The starting design is an antibody Fv that rests its heavy-chain (HC) and light-chain (LC) loops on a largely helical face of a bacterial HigA-family addiction module antidote protein.

Target: MEMKNPVHPGLLIKECLDDLGVSVAEAAQGLGVTRQQLHKIIAQNSSVTPEMAFRLEKALGGVADTWLKMQMNYDLAQVRDRASSILVKKLTTKTAHL

Starting design: VH: QVQLQQWGAGLLKPSETLSLTCAVYGGSLEGRKESWIRQPPGKGLEWIGEIYYSVLINYNPSLKSRVTMSVDTSKNQFSLKVSSVTAADTAVYFCARGIRKFSPMDVWGKGTTVTVSS VL: QSVLTQPPSASGTPGQRVSISCSGSSSNIDSYYVWWYQQLPGTAPKLLIFKNNKRPSGVPDRFSGSKSGTSASLAISGLRSEDEADYYCAARDLDFPRVVFGTGTKVTVL

A model of the two together, with the target as the first chain:
């Protein structure tokens, strides 16, 4: 909860590919996914799933859990930015009489 | 221009915990790689571990059970702890920084000499 | 435990060329870029070469690097007394993407 600007894992993926001199097309082939799928994650338009997190661990290192925690933290930060528009009532024993 | 300043206790007894701190000047910790490396007297360099983006941690497998690295972004500092030290942990300890995970460590602290008495 | 193997020493007279080998494996040198560090006596290592053969700003062009297969080499042409130092190769390794260093080479200027 202490991250002010959580980073989407797509940014880290792109930076790793640039350091390695690997194109997105080559990386998609190595990861066993489509170019479109990988492009969406790098553009921060799609999430890292548990399966993708394991593929990233195998290809780039780190731990799959950490890749997923990065995605979770990013997603929660996006929701917090619009939290005032999310209307929720507390559930109580009075809710049962509706 | 980024510079690193490091400090910590230099004389320890066996079983104590080594604790070192490194401060970053002229740049931010955000979006960078922080590393610790040690060099026993008259010997080569040994990589201890790294933190990338304050979240992706990798430790040298031979040290993993005893090592903790952390970041304090509010102070622009990162730290190393090594528990249960022995004479084998006597070394000069360097903090270092790189731009990205697969980039080299291109800025180094001046080193901290740590001696573990027998 | 992977380690990059270097000769323990190398020497030359001023103006000569000295080469330092760095022998690794398919899990490190053949898979990742090679870095070289210079360590003057009593100082921290300084980045000398990255991406196998690139020099950071301020590093003289008499330092050059190369890589072939699982081996890398650093060459120092026009040897000067200020080049007397320890030299380390380094690379990532496929196992738990750690950094491994070479055993180090002491260069002596005669």
């Amino acid at each position: 909860m202490e991250m002010k600007n959580p980073v989407h894992p797509g940014l880290l993926i792109k930076e790793c590919l640039d350091d390695l001199g690997v194109s997105v097309a080559e990386a998609a082939q190595g990861l066993g996914v489509t170019r479109q799928q990988l492009h969406k994650i790098i553009a921060q338009n799609s999430s890292v799933t548990p399966e993708m997190a394991f593929r990233l661990e195998k290809a780039l290192g780190g731990v799959a859990d950490t890749w997923l925690k990065m995605q979770m933290n990013y997603d929660l930060a996006q929701v917090r930015d619009r939290a005032s528009s999310i209307l929720v009532k507390k559930l109580t024993t009075k809710t049962a009489h509706l | 221009q980024v510079q690193l300043q490091q400090w910590g206790a230099g004389l320890l007894k066996p079983s104590e915990t080594l604790s070192l701190t490194c401060a970053v000047y002229g740049g931010s910790l955000e979006g960078r790689k922080e590393s610790w490396i040690r060099q026993p007297p008259g010997k080569g360099l040994e990589w201890i571990g790294e933190i990338y983006y304050s979240v992706l941690i990798n430790y040298n497998p031979s040290l993993k059970s005893r090592v903790t690295m952390s970041v304090d972004t509010s102070k622009n500092q990162f730290s190393l702890k090594v528990s249960s030290v022995t004479a084998a942990d006597t070394a000069v300890y360097f903090c270092a920084r790189g731009i990205r995970k697969f980039s080299p460590m291109d800025v180094w602290g001046k080193g901290t000499t740590v001696t573990v008495s027998s | 435990q992977s380690v990059l193997t270097q000769p323990p020493s190398a020497s030359g007279t001023p103006g000569q060329r000295v080469s330092i080998s760095c022998s690794g494996s398919s899990s490190n040198i053949d898979s990742y870029y090679v870095w070289w560090y210079q360590q003057l006596p009593g100082t921290a290592p300084k980045l000398l070469i990255f991406k196998n053969n690139k020099r950071p700003s301020g590093v003289p062009d008499r330092f050059s690097g190369s890589k072939s297969g699982t081996s890398a080499s650093l060459a120092i042409s026009g040897l000067r007394s200020e080049d007397e130092a320890d030299y380390y190769c380094a690379a990532r390794d496929l196992d738990f993407p750690r950094v491994v260093f070479g055993t180090g080479t002491k260069v002596t200027v005669l």

All structures and binding effects here are computed, not measured. Numbering is sequential along each chain, and residues without HC or LC belong to the target.

HC Tyr52, HC Tyr53 and HC Leu56 gather around Leu12, with both tyrosines hydrogen bonding to Glu15. HC Arg100 forms a salt bridge with Asp19, HC Phe102 lies against Cys16, Asp19, Leu20 and Leu60, and LC Tyr32 and LC Tyr33 cover Leu20. Each step modifies the best design so far.

What does LC Y33W do? Predicted binding is essentially unchanged, so the tyrosine stays. The larger ring meets Leu20 as before and finds no new partner.

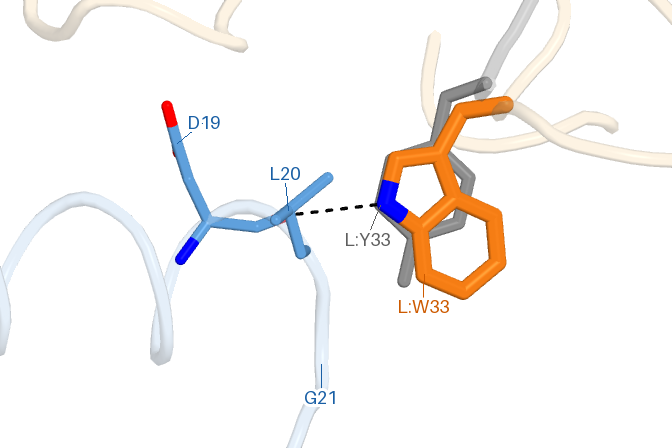
LC Y33W beside Asp19, Leu20 and Gly21, with the old side chain gray, the new one orange and target residues blue. Each close-up shows one of several predicted models, with close polar atoms joined by dashes; the text follows the consensus of the predictions, so the two can differ.

How does HC K101G fare? Predicted binding is stronger, and the mutation is kept. The lysine leaned on Cys16, which glycine only grazes. Elsewhere, HC Val55 reaches Met3 and Lys69 and HC Ile57 forms a backbone hydrogen bond with Val63, though HC Tyr52 loses its bond to Glu15. Removing the side chain may let neighboring loops settle better.

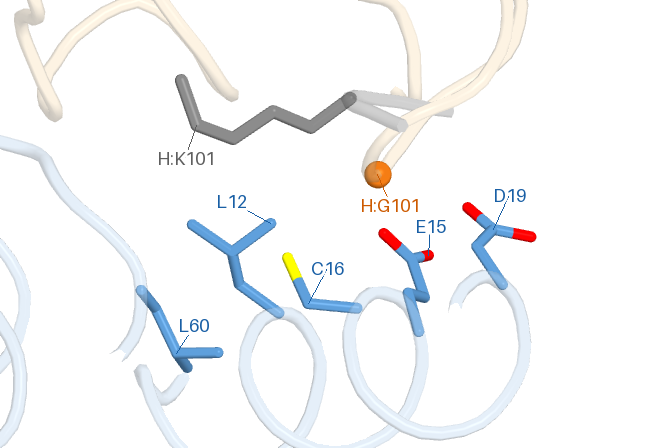
HC K101G near Leu12, Glu15, Cys16 and Asp19.

What follows from HC Y53F/I57P/R100N/G101F? The calculation strongly disfavors the set, which is dropped. No reliable placement emerges, so contacts cannot explain the result. Chemically, HC Phe53 lacks the hydroxyl for bonding to Glu15, and HC Pro57 lacks an amide hydrogen where the backbone bonded to Val63 and Thr66.

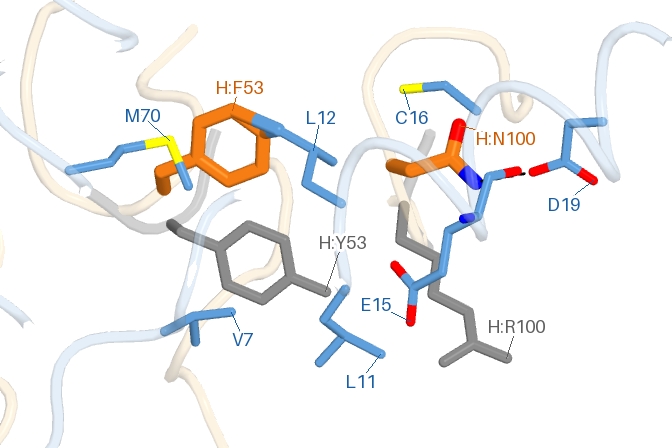
HC Y53F/R100N with Leu12, Glu15 and Asp19.

What about HC Y53G/G101K? The pair is expected to hurt and is set aside. HC Gly53 gives up the ring's contacts with Val7, Leu11, Leu12, Glu15 and Met70, while HC Lys101 returns to Cys16 and undoes the earlier mutation. Both probably contribute.

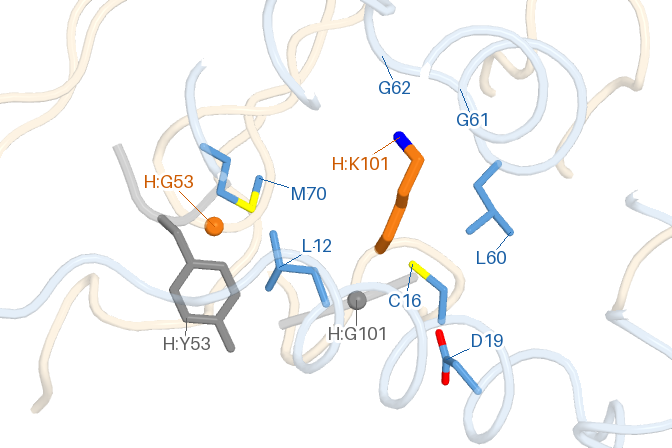
HC Y53G/G101K with Leu12, Cys16 and Met70.

How does HC Y52F/Y53W with LC P97I/R98Q compare? The calculation is about neutral, and nothing is carried forward. HC Phe52 still meets Leu12, and HC Trp53 keeps the nonpolar patch and a hydrogen bond to Glu15. LC Ile97 adds Leu60, while LC position 98 stays out of contact. The aromatic replacements seem to do their predecessors' work.

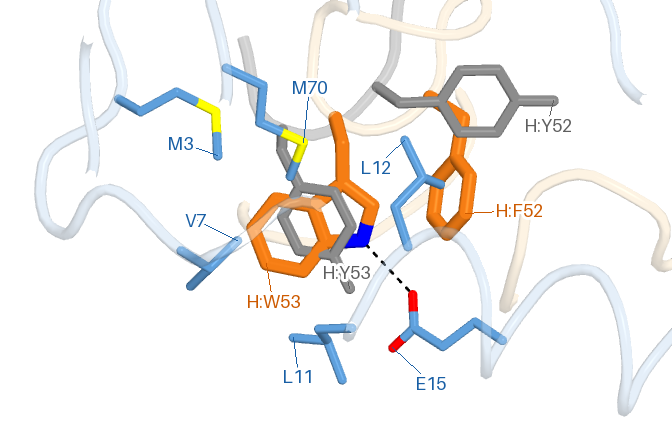
HC Y52F/Y53W with Val7, Leu11, Leu12 and Glu15.

What happens with HC S103T and LC Y33W? Predicted binding is weaker, so neither is kept. Both new side chains press against Asp19, and the tryptophan also meets Leu20 and Gly21, but the Met3, Lys69 and Val63 contacts disappear. Added bulk near Asp19 may cost a better fit elsewhere.

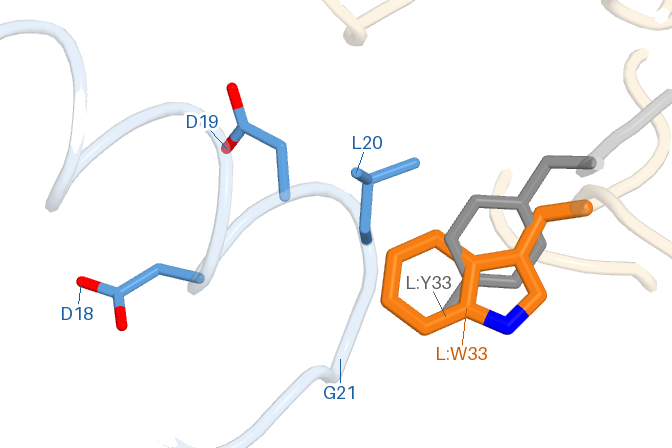
LC Y33W beside Asp18, Asp19, Leu20 and Gly21.

Where does HC G101K with LC Y32V lead? It is predicted to destabilize the complex greatly and is discarded. The binder's position is too uncertain to read contacts. Restoring the lysine reverses a gain, and valine may be too short to replace the ring on Leu20.

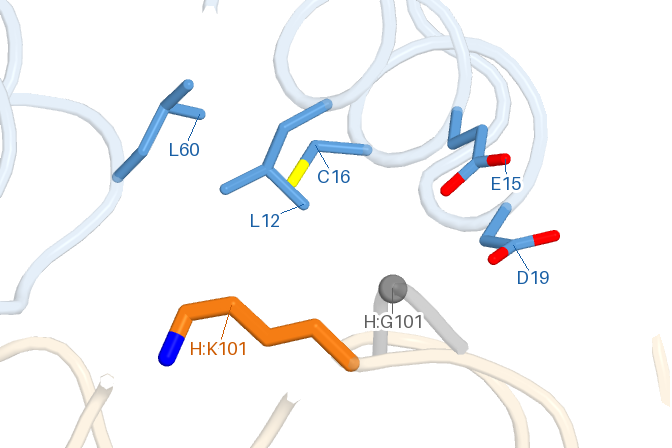
HC G101K near Glu15, Cys16, Asp19 and Leu60.

What is the effect of HC E30S/G31R/R32Q/G101K? The calculation disfavors this step, and it is not adopted. HC Arg31 gains Leu11, while HC Ser30 and HC Gln32 make no lasting contact. HC Lys101 again meets Cys16 and the Val63 bond again goes, making the lysine a plausible cause.

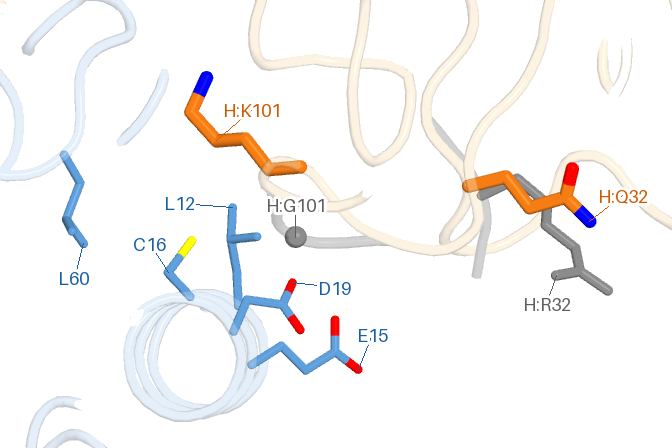
HC R32Q/G101K with Leu12, Glu15 and Cys16.

How is HC G101L/F102M received? Modelled binding weakens, leaving the best design so far in place. HC Leu101 only brushes Cys16, and the binder shifts. HC Met102 touches Asp19 but loses the phenylalanine's hold on Cys16, Leu20 and Leu60, so nonpolar packing seems to be surrendered for little return.

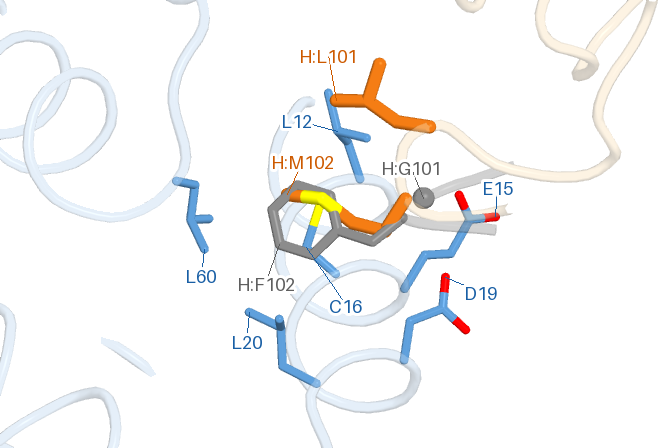
HC G101L/F102M with Cys16, Asp19, Leu20 and Leu60.

What comes of HC Y52L/V55I/N58Q/F102N? It is expected to hurt badly and is rejected. The replaced residues touched a broad area including Leu12, Leu20, Gly62 and Met70. With no dependable model of the new complex, the loss cannot be traced to one mutation.

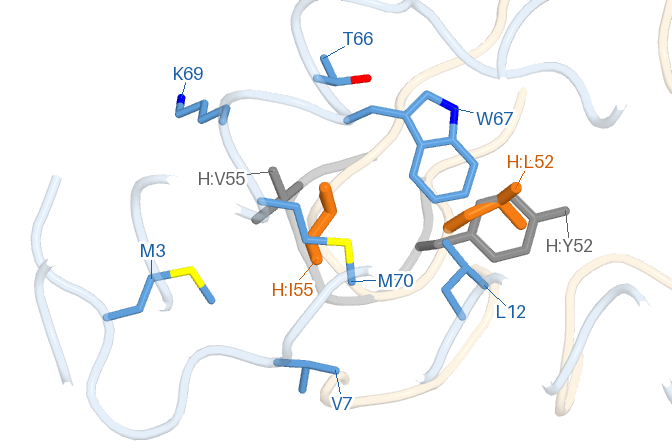
HC Y52L/V55I, overlaid on the earlier design's pose, near Met3, Leu12, Lys69 and Met70.

What does HC G31R/Y52K change? The pair is predicted to stabilize the complex and becomes the best design so far. HC Arg31 reaches Val7 and Leu11, where glycine had no steady contact. HC Lys52 keeps Leu12 and adds Cys16 and a salt bridge to Asp19. The binder shifts, trading the Val63 bond for one from HC Asn58 to the Gly62 backbone. Long, positively tipped side chains plausibly suit this mix of nonpolar and acidic residues, though neither is tested alone.

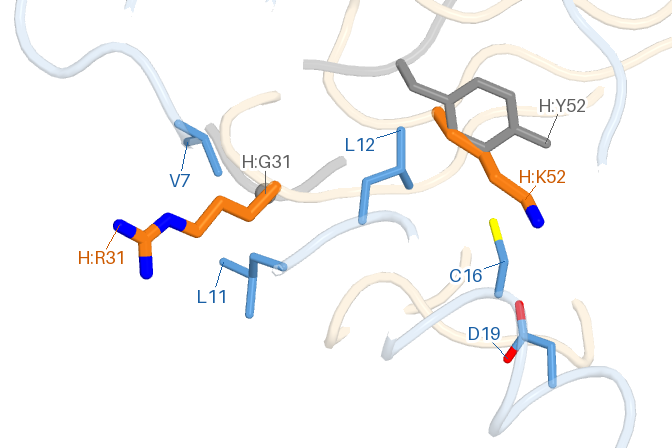
HC G31R/Y52K with Val7, Leu11, Leu12, Cys16 and Asp19.

How does HC E34F/K52F with LC D30G/Y33G do? Predicted binding is much weaker, and the set is dropped. HC Phe52 retains Leu12 but cannot form the salt bridge, and LC Gly33 abandons Leu20 and Gly21. Both losses probably matter. The other two positions have no steady target contact before or after, but could act indirectly.

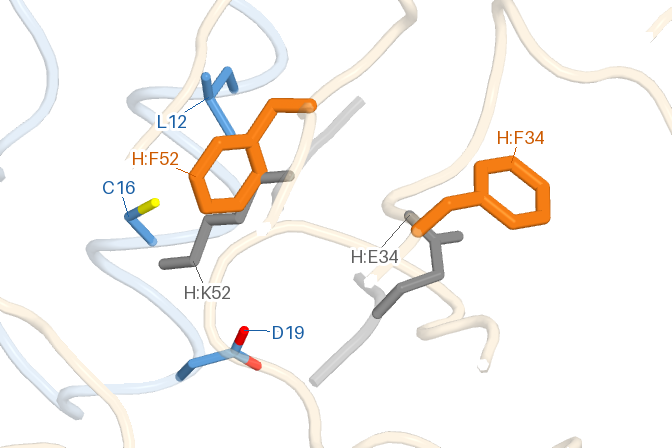
HC E34F/K52F with Leu12, Cys16 and Asp19.

What results from HC Y53F/L56E/I57Q/S103I? The calculation heavily disfavors it, so it is not kept. No trustworthy arrangement is available to explain why. One possibility is that HC Glu56 brings a charge to where leucine nestled against Leu12, Gly62 and Trp67, while HC Phe53 forfeits the Glu15 bond.

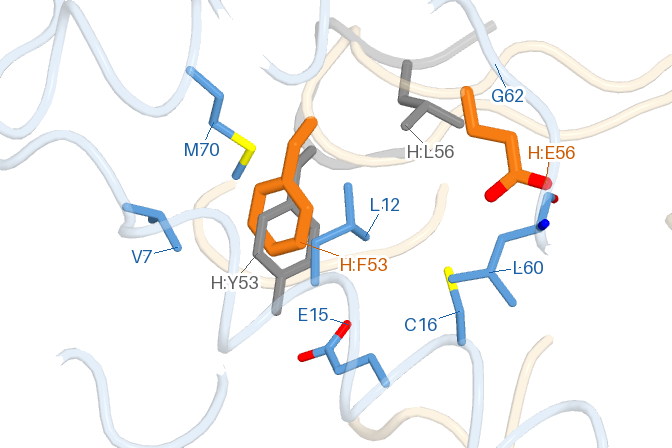
HC Y53F/L56E with Leu12, Glu15, Gly62 and Met70.

What about HC Y53W/F102S/S103G with LC P97I? This step is expected to help and is carried forward. HC Trp53 covers Val7, Leu11, Leu12 and Glu15, without the tyrosine's hydrogen bond or Met70 contact. HC Ser102 and HC Gly103 retreat from Asp19, and LC Ile97 merely skims Leu20 and Ala59. HC Arg31 and HC Lys52 also lose packing. These contacts do not account for the gain.

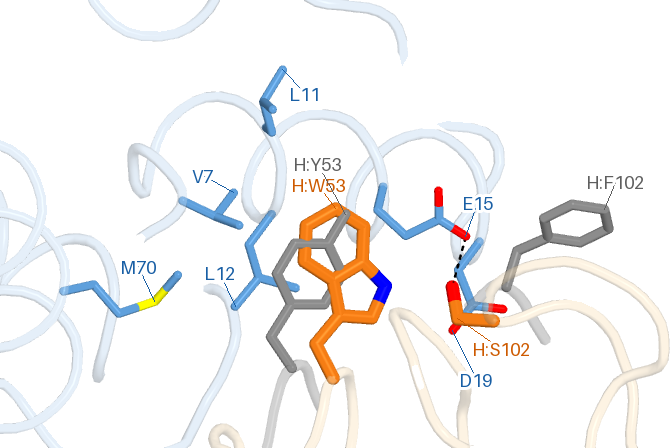
HC Y53W/F102S with Val7, Leu11, Leu12, Glu15 and Asp19.

How does HC K52Y/W53Y/G101R/S102F fare? It is predicted to destabilize the complex and is set aside. Both tyrosines bond to Glu15, HC Arg101 reaches Cys16 and the Leu60 backbone, and HC Phe102 regains its nonpolar partners. However, the binder shifts, and HC Asn58 loses Gly61 and its bonds to the Leu60 and Gly62 backbones, which may outweigh the additions.

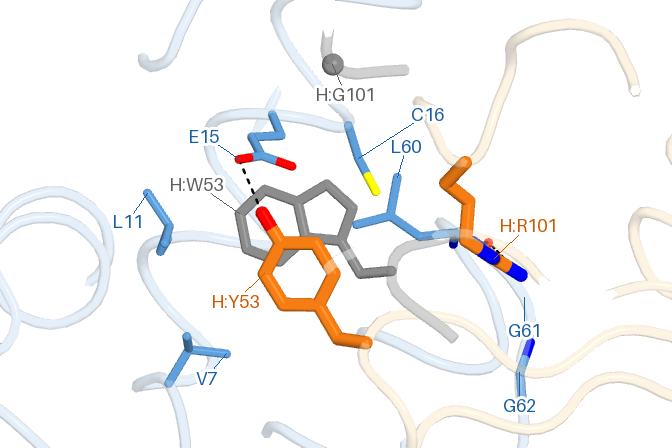
HC W53Y/G101R with Glu15, Cys16, Leu60, Gly61 and Gly62.

The best design overall carries HC G31R/Y52K/Y53W/K101G/F102S/S103G and LC P97I. Its predicted binding is far stronger than the starting design's, with moderate confidence in the modelled interface.

Final design: VH: QVQLQQWGAGLLKPSETLSLTCAVYGGSLERRKESWIRQPPGKGLEWIGEIKWSVLINYNPSLKSRVTMSVDTSKNQFSLKVSSVTAADTAVYFCARGIRGSGPMDVWGKGTTVTVSS VL: QSVLTQPPSASGTPGQRVSISCSGSSSNIDSYYVWWYQQLPGTAPKLLIFKNNKRPSGVPDRFSGSKSGTSASLAISGLRSEDEADYYCAARDLDFIRVVFGTGTKVTVL

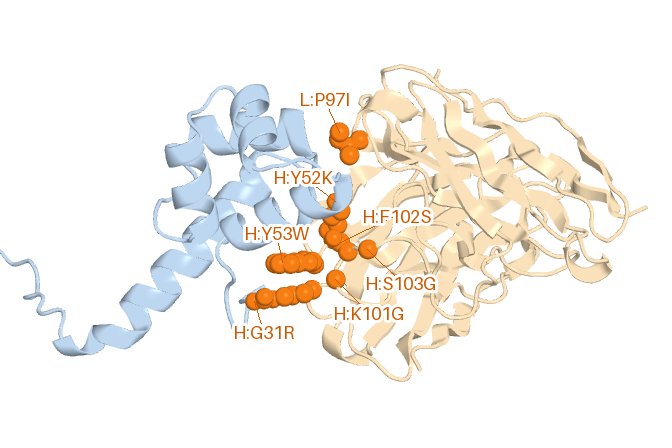
The final complex, with the target pale blue, the binder pale orange and side chains that differ from the start as orange spheres.

Against this target, the predictions favor an interface carried by the second HC binding loop. It offers an aromatic ring, tyrosine or tryptophan, at HC 53 over Val7, Leu11 and Leu12. Nonpolar HC Val55 meets Thr66 and Met70, HC Leu56 meets Leu12 and Trp67, and polar HC Asn58 bonds to the Leu60 and Gly62 backbones. LC Tyr32, LC Tyr33 and LC Arg92 surround Leu20.

Glycine at HC 101 is the only gain isolated by a single mutation. Basic residues at HC 31 and HC 52 and small ones at HC 102 and HC 103 are favored only as parts of combinations. The calculations argue against bulk at HC 101 and, less directly, against removing rings at HC 53, LC 32 or LC 33 or placing a charge at HC 56. Extra contacts alone do not reliably strengthen predicted binding.